FliW is a flagellar assembly factor, here from the Bacillaceae, and our target for an antibody Fv. The site is made largely of loops, with some helix and strand, and combines a hydrophobic patch with a stretch rich in acidic residues.

Target sequence: MIIHTKFEETIEVDEKDIIHFEQGLPGFEDEKNFVLIPMEGTPFSTLQSVSTRELAFFTTNPFLFFKEYDFEIIKSVQEYLRIKDVSDVMIQVILTIHEPLEKSTANLQAPLVINYKENLAKQVVLLDTTYGTRHELNESNLMGQEG

Starting Fv: VH: EVQLVESGGGLVQPGGSLRLSCAASGFTFSSYAMNWVRQAPGKGLEWVGEIRVEFLSYTTHYAESVKGRFTISRDDSKNSLYLQMNSLKTEDTAVYYCARGKYSFNPANTPSQRELPWGQGTTVTVSS VL: DIVMTQTPLSLSVTPGQPASISCKSSQSFAFRVSAMFINWVLQKPGQSPQRLIYELSKRDSGVPDRFSGSGSGTDFTLKISRVEAEDVGVYYCMQTWKGWTFGQGTKLEIK

Predicted structure:
Amino acid sequence: MIIHTKFEETIEVDEKDIIHFEQGLPGFEDEKNFVLIPMEGTPFSTLQSVSTRELAFFTTNPFLFFKEYDFEIIKSVQEYLRIKDVSDVMIQVILTIHEPLEKSTANLQAPLVINYKENLAKQVVLLDTTYGTRHELNESNLMGQEG
Amino acid sequence: EVQLVESGGGLVQPGGSLRLSCAASGFTFSSYAMNWVRQAPGKGLEWVGEIRVEFLSYTTHYAESVKGRFTISRDDSKNSLYLQMNSLKTEDTAVYYCARGKYSFNPANTPSQRELPWGQGTTVTVSS
Amino acid sequence: DIVMTQTPLSLSVTPGQPASISCKSSQSFAFRVSAMFINWVLQKPGQSPQRLIYELSKRDSGVPDRFSGSGSGTDFTLKISRVEAEDVGVYYCMQTWKGWTFGQGTKLEIK
């Protein structure tokens, strides 16, 4: 199918690659279908709404930048996303882009949990965590880090 | 084809220094974190450390047993990984492997980029 | 540091028979995303290590489907449904979440 994107005019996507957010995203609850578009030659992607051209989020794989990033996928989320094994899961985090790019921040408090086999996803707000919404991508700016 | 070739091993006295090299080919070297792993004679595998890509400021991490004595560096223009070993001890005697680490570009929708190739190793002997 | 403890340390198997290798971690990975960093590696005699299983249960490229990885919490298992002569070597479990940590190795021999 053909979709209109925020940063390119159109792309062709297979329907099997459409990711369903049954409850949408916080603040965008009516937006239920997205596609994850890799940005070639970078660690980044865009999460593009299928329905709304102007709605896209920059995302990344947080494990590339935050070596100790971890959280439990609680049972209600496992059941909601039909997760049978943690290996069914892809994790993305939404970015806020800044200049220079290394000062961009990641929302580690609310990861996107994606079952890539079922193409189901949810933005999960982590409870009882020290993770925040604005972690800089440059590890040298995260003082007190162990090697 | 993906290749990693270590060199620079040899015999060195305790307290000495040695620099290992790893030449990479067959893949985009600058897109991957790189690791050193060692294996003492008749022993299992032991991680030495990692170096990350330029976007992550070439940040390094080390096993406690080598921290402060070993330094990992890379030269992306030469597709080369290095291990500078200082203040060597007899327990540093091992075969040293370089190993490709995490792919630092694009999400995991390209499974063939998840291979963990290892070099053939270079032997370091620390002996009086 | 996360400690990985393998059992058995040595295994002798008749060709065609199954084999099972256990790995226990000092830290729980029970349905945590860090469990995606559990791997299995084989070192054949005279060769460099090669990865068999990544992200807990995914087979690496070219690995036969007789190999399977599973587990949760602190307990992880590599199974070989039907051991073949080329399967000889030392098997290591490993985690790559907080640095790399290897188990002690399990030497598999053909009887």
């Amino acid at each position: 199918m053909i979709i209109h994107t925020k940063f390119e005019e159109t792309i062709e996507v297979d329907e099997k690659d459409i990711i369903h957010f049954e409850q949408g995203l916080p603040g965008f609850e009516d937006e239920k279908n997205f596609v994850l578009i890799p940005m070639e030659g970078t660690p980044f992607s865009t999460l593009q709404s299928v329905s709304t051209r102007e709605l896209a989020f920059f995302t990344t794989n947080p494990f590339l930048f935050f070596k100790e990033y971890d959280f439990e996928i609680i049972k209600s989320v496992q059941e909601y996303l039909r997760i049978k094994d943690v290996s069914d899961v892809m994790i993305q985090v939404i970015l806020t882009i800044h200049e220079p790019l290394e000062k961009s921040t990641a929302n580690l408090q609310a990861p996107l949990v994606i079952n890539y086999k079922e193409n189901l996803a949810k933005q999960v707000v982590l409870l009882d965590t020290t993770y925040g919404t604005r972690h800089e991508l440059n590890e040298s700016n995260l003082m007190g880090q162990e090697g | 084809e993906v290749q990693l070739v270590e060199s620079g091993g040899g015999l060195v006295q305790p307290g000495g220094s040695l620099r290992l090299s790893c030449a990479a080919s067959g893949f985009t070297f600058s897109s991957y974190a790189m690791n050193w792993v060692r294996q003492a004679p008749g022993k299992g595998l032991e991680w030495v450390g990692e170096i990350r890509v330029e976007f992550l400021s070439y940040t390094t991490h080390y096993a406690e047993s080598v921290k402060g004595r070993f330094t990992i560096s890379r030269d992306d223009s030469k597709n080369s990984l290095y291990l500078q070993m200082n203040s060597l001890k007899t327990e540093d005697t091992a075969v040293y492997y370089c190993a490709r680490g995490k792919y630092s570009f694009n999400p995991a929708n390209t499974p063939s980029q998840r291979e963990l190739p290892w070099g053939q190793g270079t032997t370091v002997t620390v002996s009086s | 540091d996360i400690v990985m403890t393998q059992t058995p340390l040595s295994l002798s198997v008749t060709p065609g028979q199954p084999a099972s290798i256990s790995c226990k971690s000092s830290q729980s990975f029970a349905f945590r995303v860090s469990a995606m960093f559990i791997n299995w590696v084989l070192q054949k005699p005279g060769q460099s290590p090669q990865r068999l299983i990544y992200e807990l249960s995914k087979r690496d490229s070219g690995v036969p489907d007789r190999f399977s990885g599973s587990g949760s919490g602190t307990d992880f298992t590599l199974k070989i449904s039907r051991v073949e002569a080329e399967d000889v070597g030392v098997y290591y479990c490993m985690q790559t979440w907080k640095g790399w940590t290897f188990g002690q190795g399990t030497k598999l021999e053909i009887k």

Every structure and binding effect described here is a computed prediction, however reasonable it looks, and none has been measured. Residues are numbered sequentially along each chain, not by an antibody scheme, and the binder's are marked heavy or light. Each step mutates the parent, meaning the best design so far, and is judged against it.

## Step 1: Aspartate at light 31

We begin with F to D at position 31 of the light chain, in CDR-L1. The phenylalanine rests against target Q78, I83 and D85 and forms a backbone hydrogen bond with target I73.

The modelled interface deteriorates sharply, and the parent stays. The variant cannot be placed reliably on the target. Probably a short, charged side chain cannot replace the ring's packing, and target D85 may also repel it.

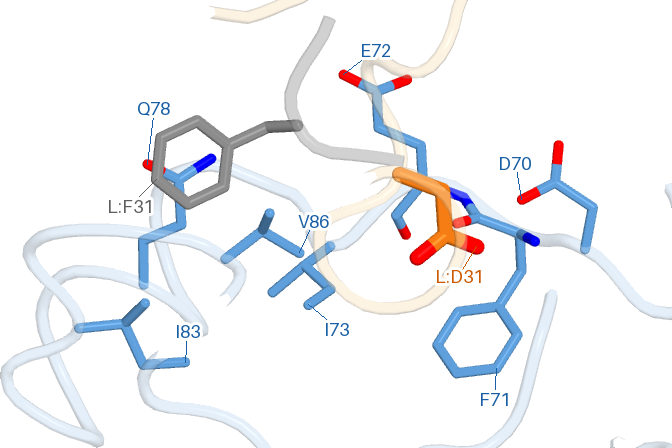
F (gray) to D (orange) at light position 31, overlaid on the parent's pose, with target residues including I73, Q78 and I83 in blue. Here and below, any dashes link polar atoms that lie close in one sampled model; the text counts only contacts that most of the models share.

## Step 2: Tryptophan at light 58

In CDR-L2, the mutation is K to W at light position 58. The lysine lies against target S87 and Y116, hydrogen bonding to Y116 and to the backbone of S87.

The modelled interface deteriorates, so lysine is retained. Tryptophan keeps those hydrogen bonds and reaches target K117, but gives up the packing against S87, while heavy H61 loses touch with target K67. A slender, flexible side chain may fit here more easily than a rigid ring system.

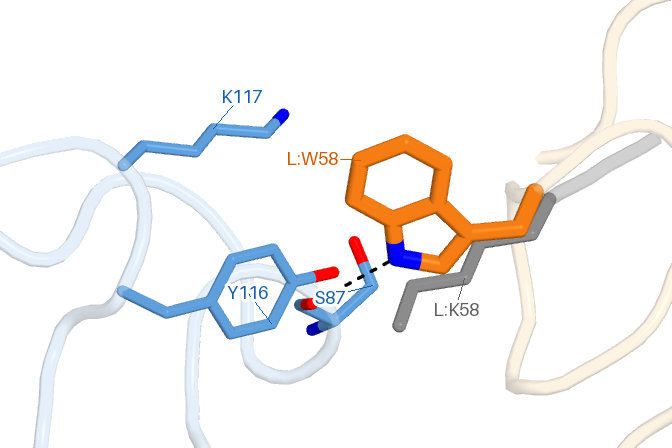
K to W at light position 58, with target S87, Y116 and K117.

## Step 3: Proline at light 33

This step changes V to P at light position 33, in CDR-L1. The valine sits among target F63, D70, F71, I73 and I91, and its backbone hydrogen bonds to D70 and to the backbone of F71.

The result is a large deterioration of the modelled interface, and the mutation is dropped. No dependable pose emerges. Proline lacks an amide hydrogen and restricts the backbone, so it probably disrupts the loop's pairing with the target.

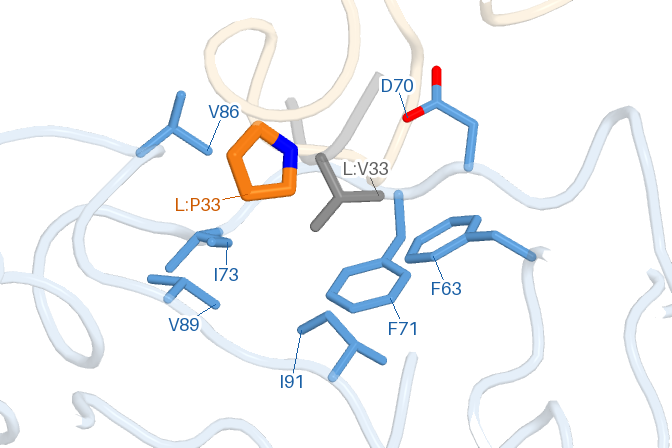
V to P at light position 33, overlaid on the parent's pose near target F63, D70, F71 and I73.

## Step 4: Asparagine at heavy 57

Next comes S to N at heavy position 57, a CDR-H2 residue with no consistent target contact.

The modelled interface is essentially unchanged, and the parent stands. Asparagine also makes no lasting contact, although light W97 gains a hydrogen bond to the backbone of target K67. Exchanging small polar residues seems to matter little where neither engages the target.

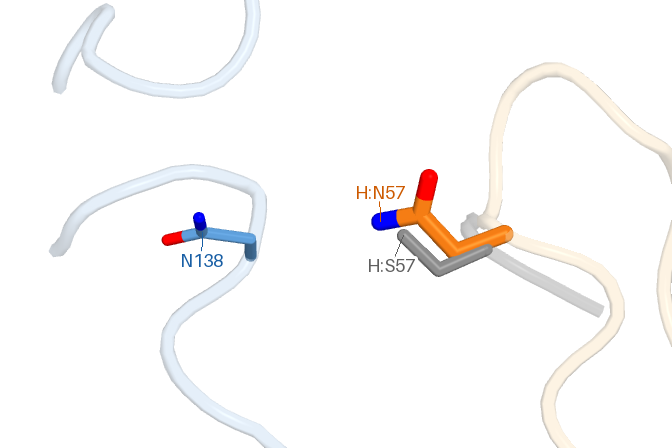
S to N at heavy position 57, with target N138.

## Step 5: Histidine at light 31

The mutation is F to H at light position 31, replacing the ring that lies against target Q78, I83 and D85.

The modelled interface deteriorates severely, so phenylalanine remains. The variant has no trustworthy pose from which to read contacts. Histidine is aromatic, but smaller and more polar. Taken with the aspartate result, this suggests that the position needs hydrophobic bulk and that a ring alone is insufficient.

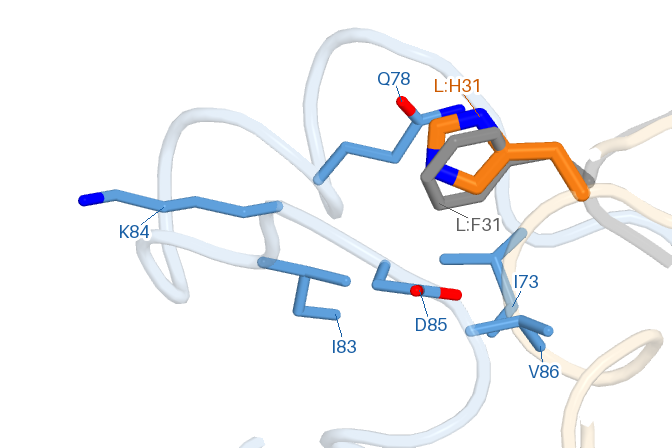
F to H at light position 31, overlaid on the parent's pose near target Q78, I83 and D85.

## Step 6: Isoleucine at light 33

Now consider V to I at light position 33. The valine contacts target D70 and the hydrophobic cluster of F63, F71, I73 and I91.

The modelled interface improves, and this variant becomes the parent. Isoleucine preserves the backbone hydrogen bonds and trades contact with target I73 for V89. Elsewhere, heavy Y103 settles against target F63 and L64, heavy F105 leaves target G41 and T42 for L64, and heavy F55 loses target F44. Unlike proline, isoleucine keeps the amide hydrogen, and its extra carbon may fill the pocket better, though the heavy chain's rearranged contacts could also contribute.

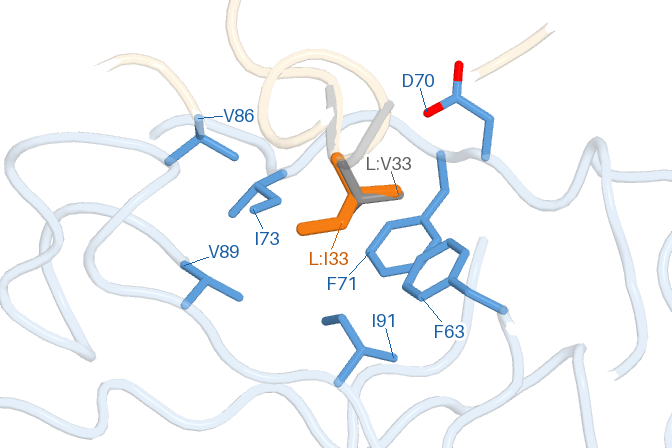
V to I at light position 33, among target F63, F71, I73, V89 and I91.

## Step 7: Asparagine at light 32

Next door in CDR-L1, the mutation is R to N at light position 32. The arginine runs along target D70 and F71 and forms a salt bridge with D70.

A steep deterioration of the modelled interface follows, and arginine is kept. The variant's placement is too uncertain to describe. Asparagine is neutral and shorter, so it cannot form the salt bridge and probably offers less packing as well.

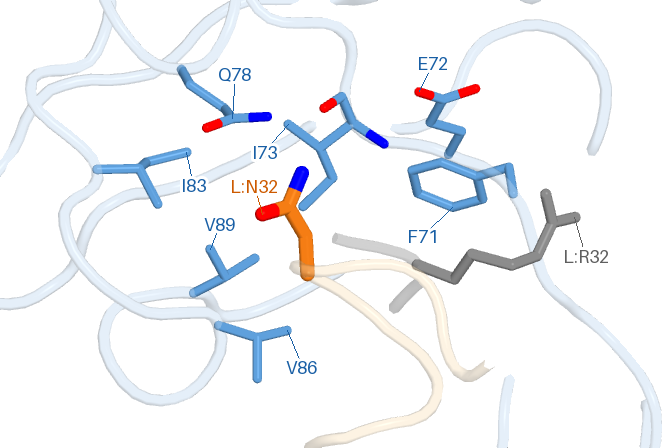
R to N at light position 32, overlaid on the parent's pose near target F71, E72 and I73.

## Step 8: Leucine at light 36

Farther along CDR-L1 comes M to L at light position 36. The methionine touches target F63 and V86.

With leucine the modelled interface improves, and the mutation is carried forward. The new side chain touches only V86. Light I33 gains target Y69 and I73 while releasing V89, and light L56 loses target V86. The shorter, branched residue may let the loop seat differently, but its own contacts do not explain the gain.

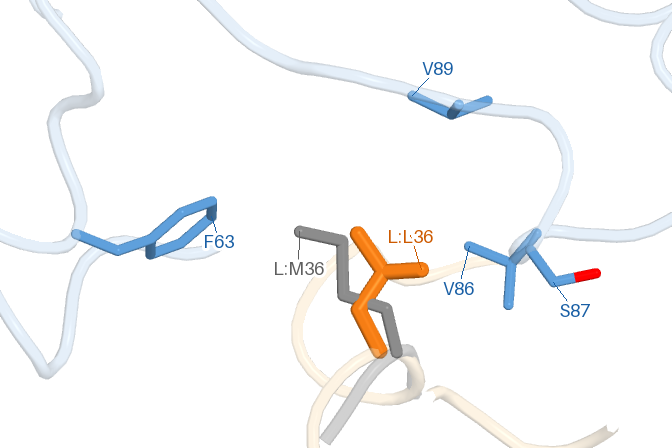
M to L at light position 36, with target F63, V86, S87 and V89.

## Step 9: Phenylalanine at heavy 106

In CDR-H3, the mutation is N to F at heavy position 106. The asparagine lies against target G41 and hydrogen bonds to its backbone.

The modelled interface deteriorates greatly, leaving the parent in place. Phenylalanine contacts target M90 instead, and heavy F105 picks up target T42. Meanwhile heavy E50 loses its salt bridge to target K67, heavy R52 its hydrogen bond to the target F65 backbone, and heavy Y103 its contact with target F63. A bulky side chain unable to hydrogen bond seems to displace the loop and unsettle its neighbours.

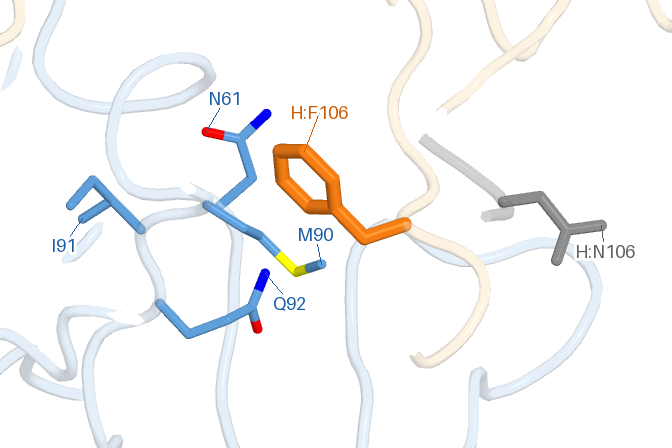
N to F at heavy position 106, with the parent overlaid on the variant's pose near target N61, M90, I91 and Q92.

## Step 10: Asparagine at heavy 103

Also in CDR-H3 is Y to N at heavy position 103. In the parent, the tyrosine leans on target F63 and L64.

Here the modelled interface deteriorates markedly, and tyrosine stays. Asparagine holds no stable contact. Heavy F105 loses target L64, heavy F55 loses target L137, and heavy R52 loses its bond to the target F65 backbone. New contacts from heavy F55 to target P43 and F44, and from heavy F105 to target G41, do not compensate. The ring is probably needed to cover the hydrophobic patch.

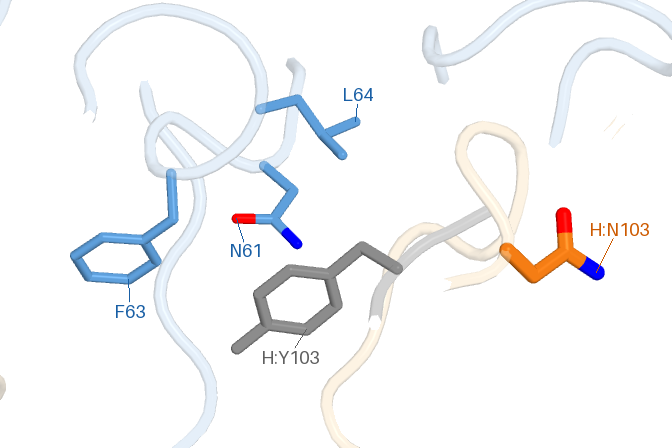
Y to N at heavy position 103, with target N61, F63 and L64.

## Step 11: Proline at heavy 103

This mutation is Y to P at heavy position 103, replacing the same ring over target F63 and L64.

Again the modelled interface deteriorates by a wide margin, and the parent is retained. Proline only grazes L64. Heavy F105 loses target L64 and F65, and heavy N106 loses its hydrogen bond to target G41. Both replacements apparently lack tyrosine's reach, and proline may also distort the loop.

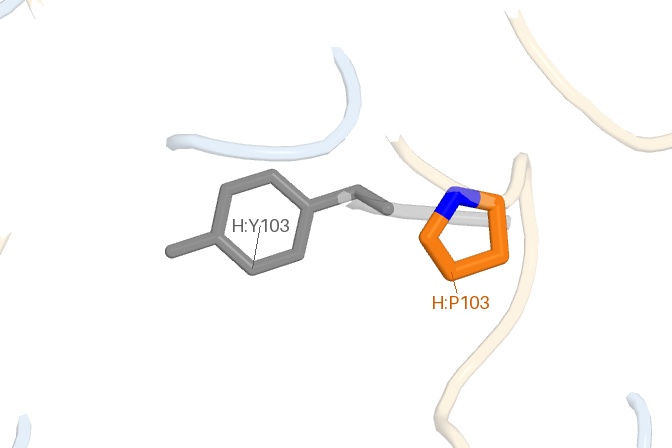
Y to P at heavy position 103, with the parent overlaid on the variant's pose.

## Step 12: Leucine at heavy 50

In CDR-H2, the mutation is E to L at heavy position 50. The glutamate forms a salt bridge with target K67.

The modelled interface holds about level, so the mutation is not adopted. Leucine makes no persistent target contact, but heavy H61 now rests against K67. Either the salt bridge contributes little or the new contact offsets its loss.

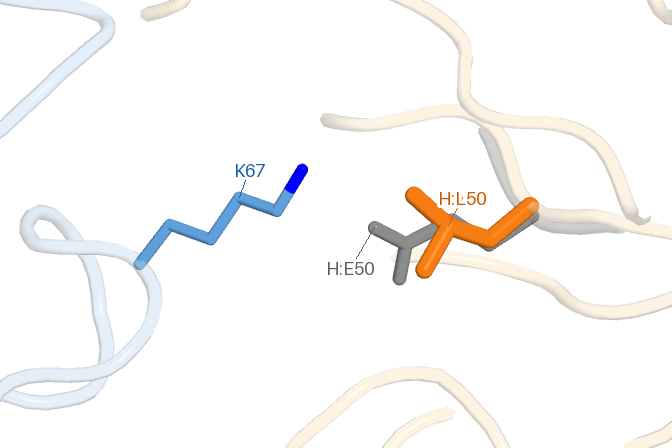
E to L at heavy position 50, with target K67.

## Step 13: Glutamate at heavy 101 and valine at light 33

Two mutations arrive together: G to E at heavy position 101, in CDR-H3, and I to V at light position 33, restoring the starting residue. The glycine has no regular target contact. The isoleucine touches target F63, Y69, D70, F71, I73 and I91, with backbone hydrogen bonds to D70 and F71.

The pair improves the modelled interface, and both enter the parent. Heavy E101 does not engage the target consistently. Light V33 keeps most of isoleucine's contacts, losing Y69 and the hydrogen bond to D70. These contacts leave the improvement unexplained, and since neither mutation is tested alone in this parent, neither can take the credit.

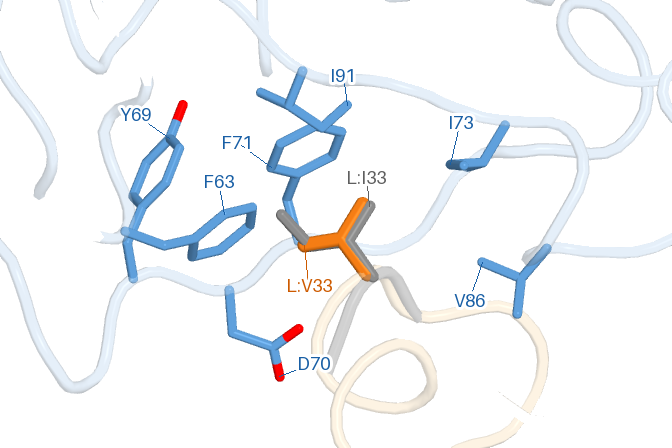
I to V at light position 33, among target F63, Y69, D70, F71, I73 and I91.

## Step 14: Phenylalanine at light 32

The mutation is R to F at light position 32. The arginine now lies along target D70, F71 and E72, with its salt bridge to D70 intact.

The modelled interface deteriorates strongly, and the parent is kept. Phenylalanine touches the same residues but forms no salt bridge, and heavy T59 loses target N141. Since both a small polar and a large aromatic replacement fare badly, the positive charge is probably what matters beside this acidic stretch.

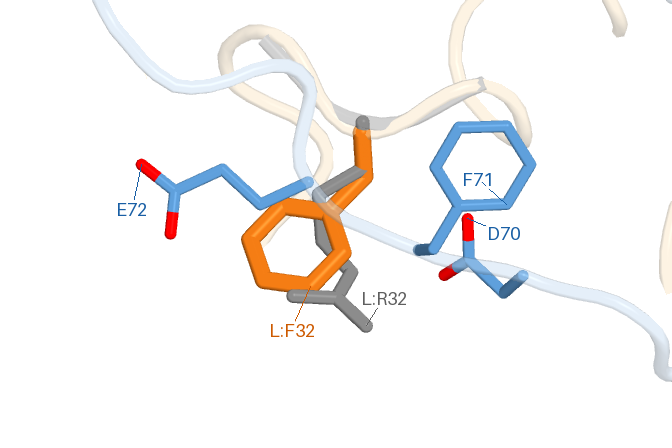
R to F at light position 32, with target D70, F71 and E72.

## The resulting design and what FliW favors

The best design is the one from step 13. It differs from the start by M to L at light position 36 and G to E at heavy position 101. Its modelled interface is greatly improved over the starting one and is predicted with confidence.

Final Fv: VH: EVQLVESGGGLVQPGGSLRLSCAASGFTFSSYAMNWVRQAPGKGLEWVGEIRVEFLSYTTHYAESVKGRFTISRDDSKNSLYLQMNSLKTEDTAVYYCAREKYSFNPANTPSQRELPWGQGTTVTVSS VL: DIVMTQTPLSLSVTPGQPASISCKSSQSFAFRVSALFINWVLQKPGQSPQRLIYELSKRDSGVPDRFSGSGSGTDFTLKISRVEAEDVGVYYCMQTWKGWTFGQGTKLEIK

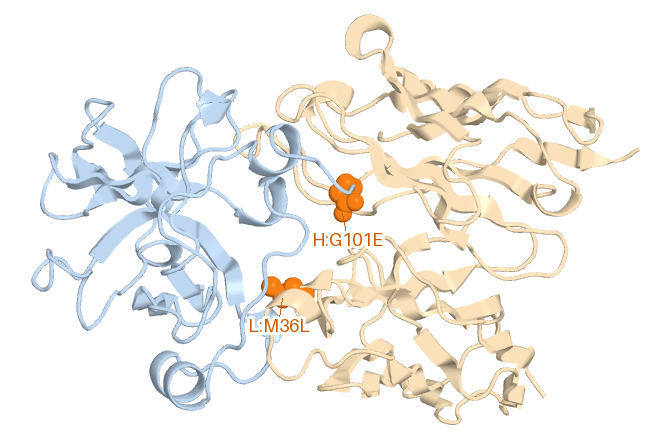
The final complex, with FliW in pale blue, the binder in pale orange and side chains that differ from the start as orange spheres.

The predictions favor a CDR-L1 that pairs its backbone with target F71 and I73. That loop does best with a large hydrophobic ring at light 31, a positively charged arginine at light 32 facing target D70, and valine or isoleucine at light 33 in the hydrophobic cluster. Leucine is preferred to methionine at light 36, beside target V86, and in CDR-L2 lysine is preferred to tryptophan at light 58.

In the heavy chain, they favor tyrosine at 103 over target F63 and L64, and a small hydrogen-bonding residue at 106 beside target G41. Heavy 50 and 57 tolerate the replacements tried, while glutamate at heavy 101 is supported only as part of a pair. The changes predicted to harm binding most are polar residues at light 31, loss of charge at light 32, proline at light 33, loss of the ring at heavy 103 and aromatic bulk at heavy 106.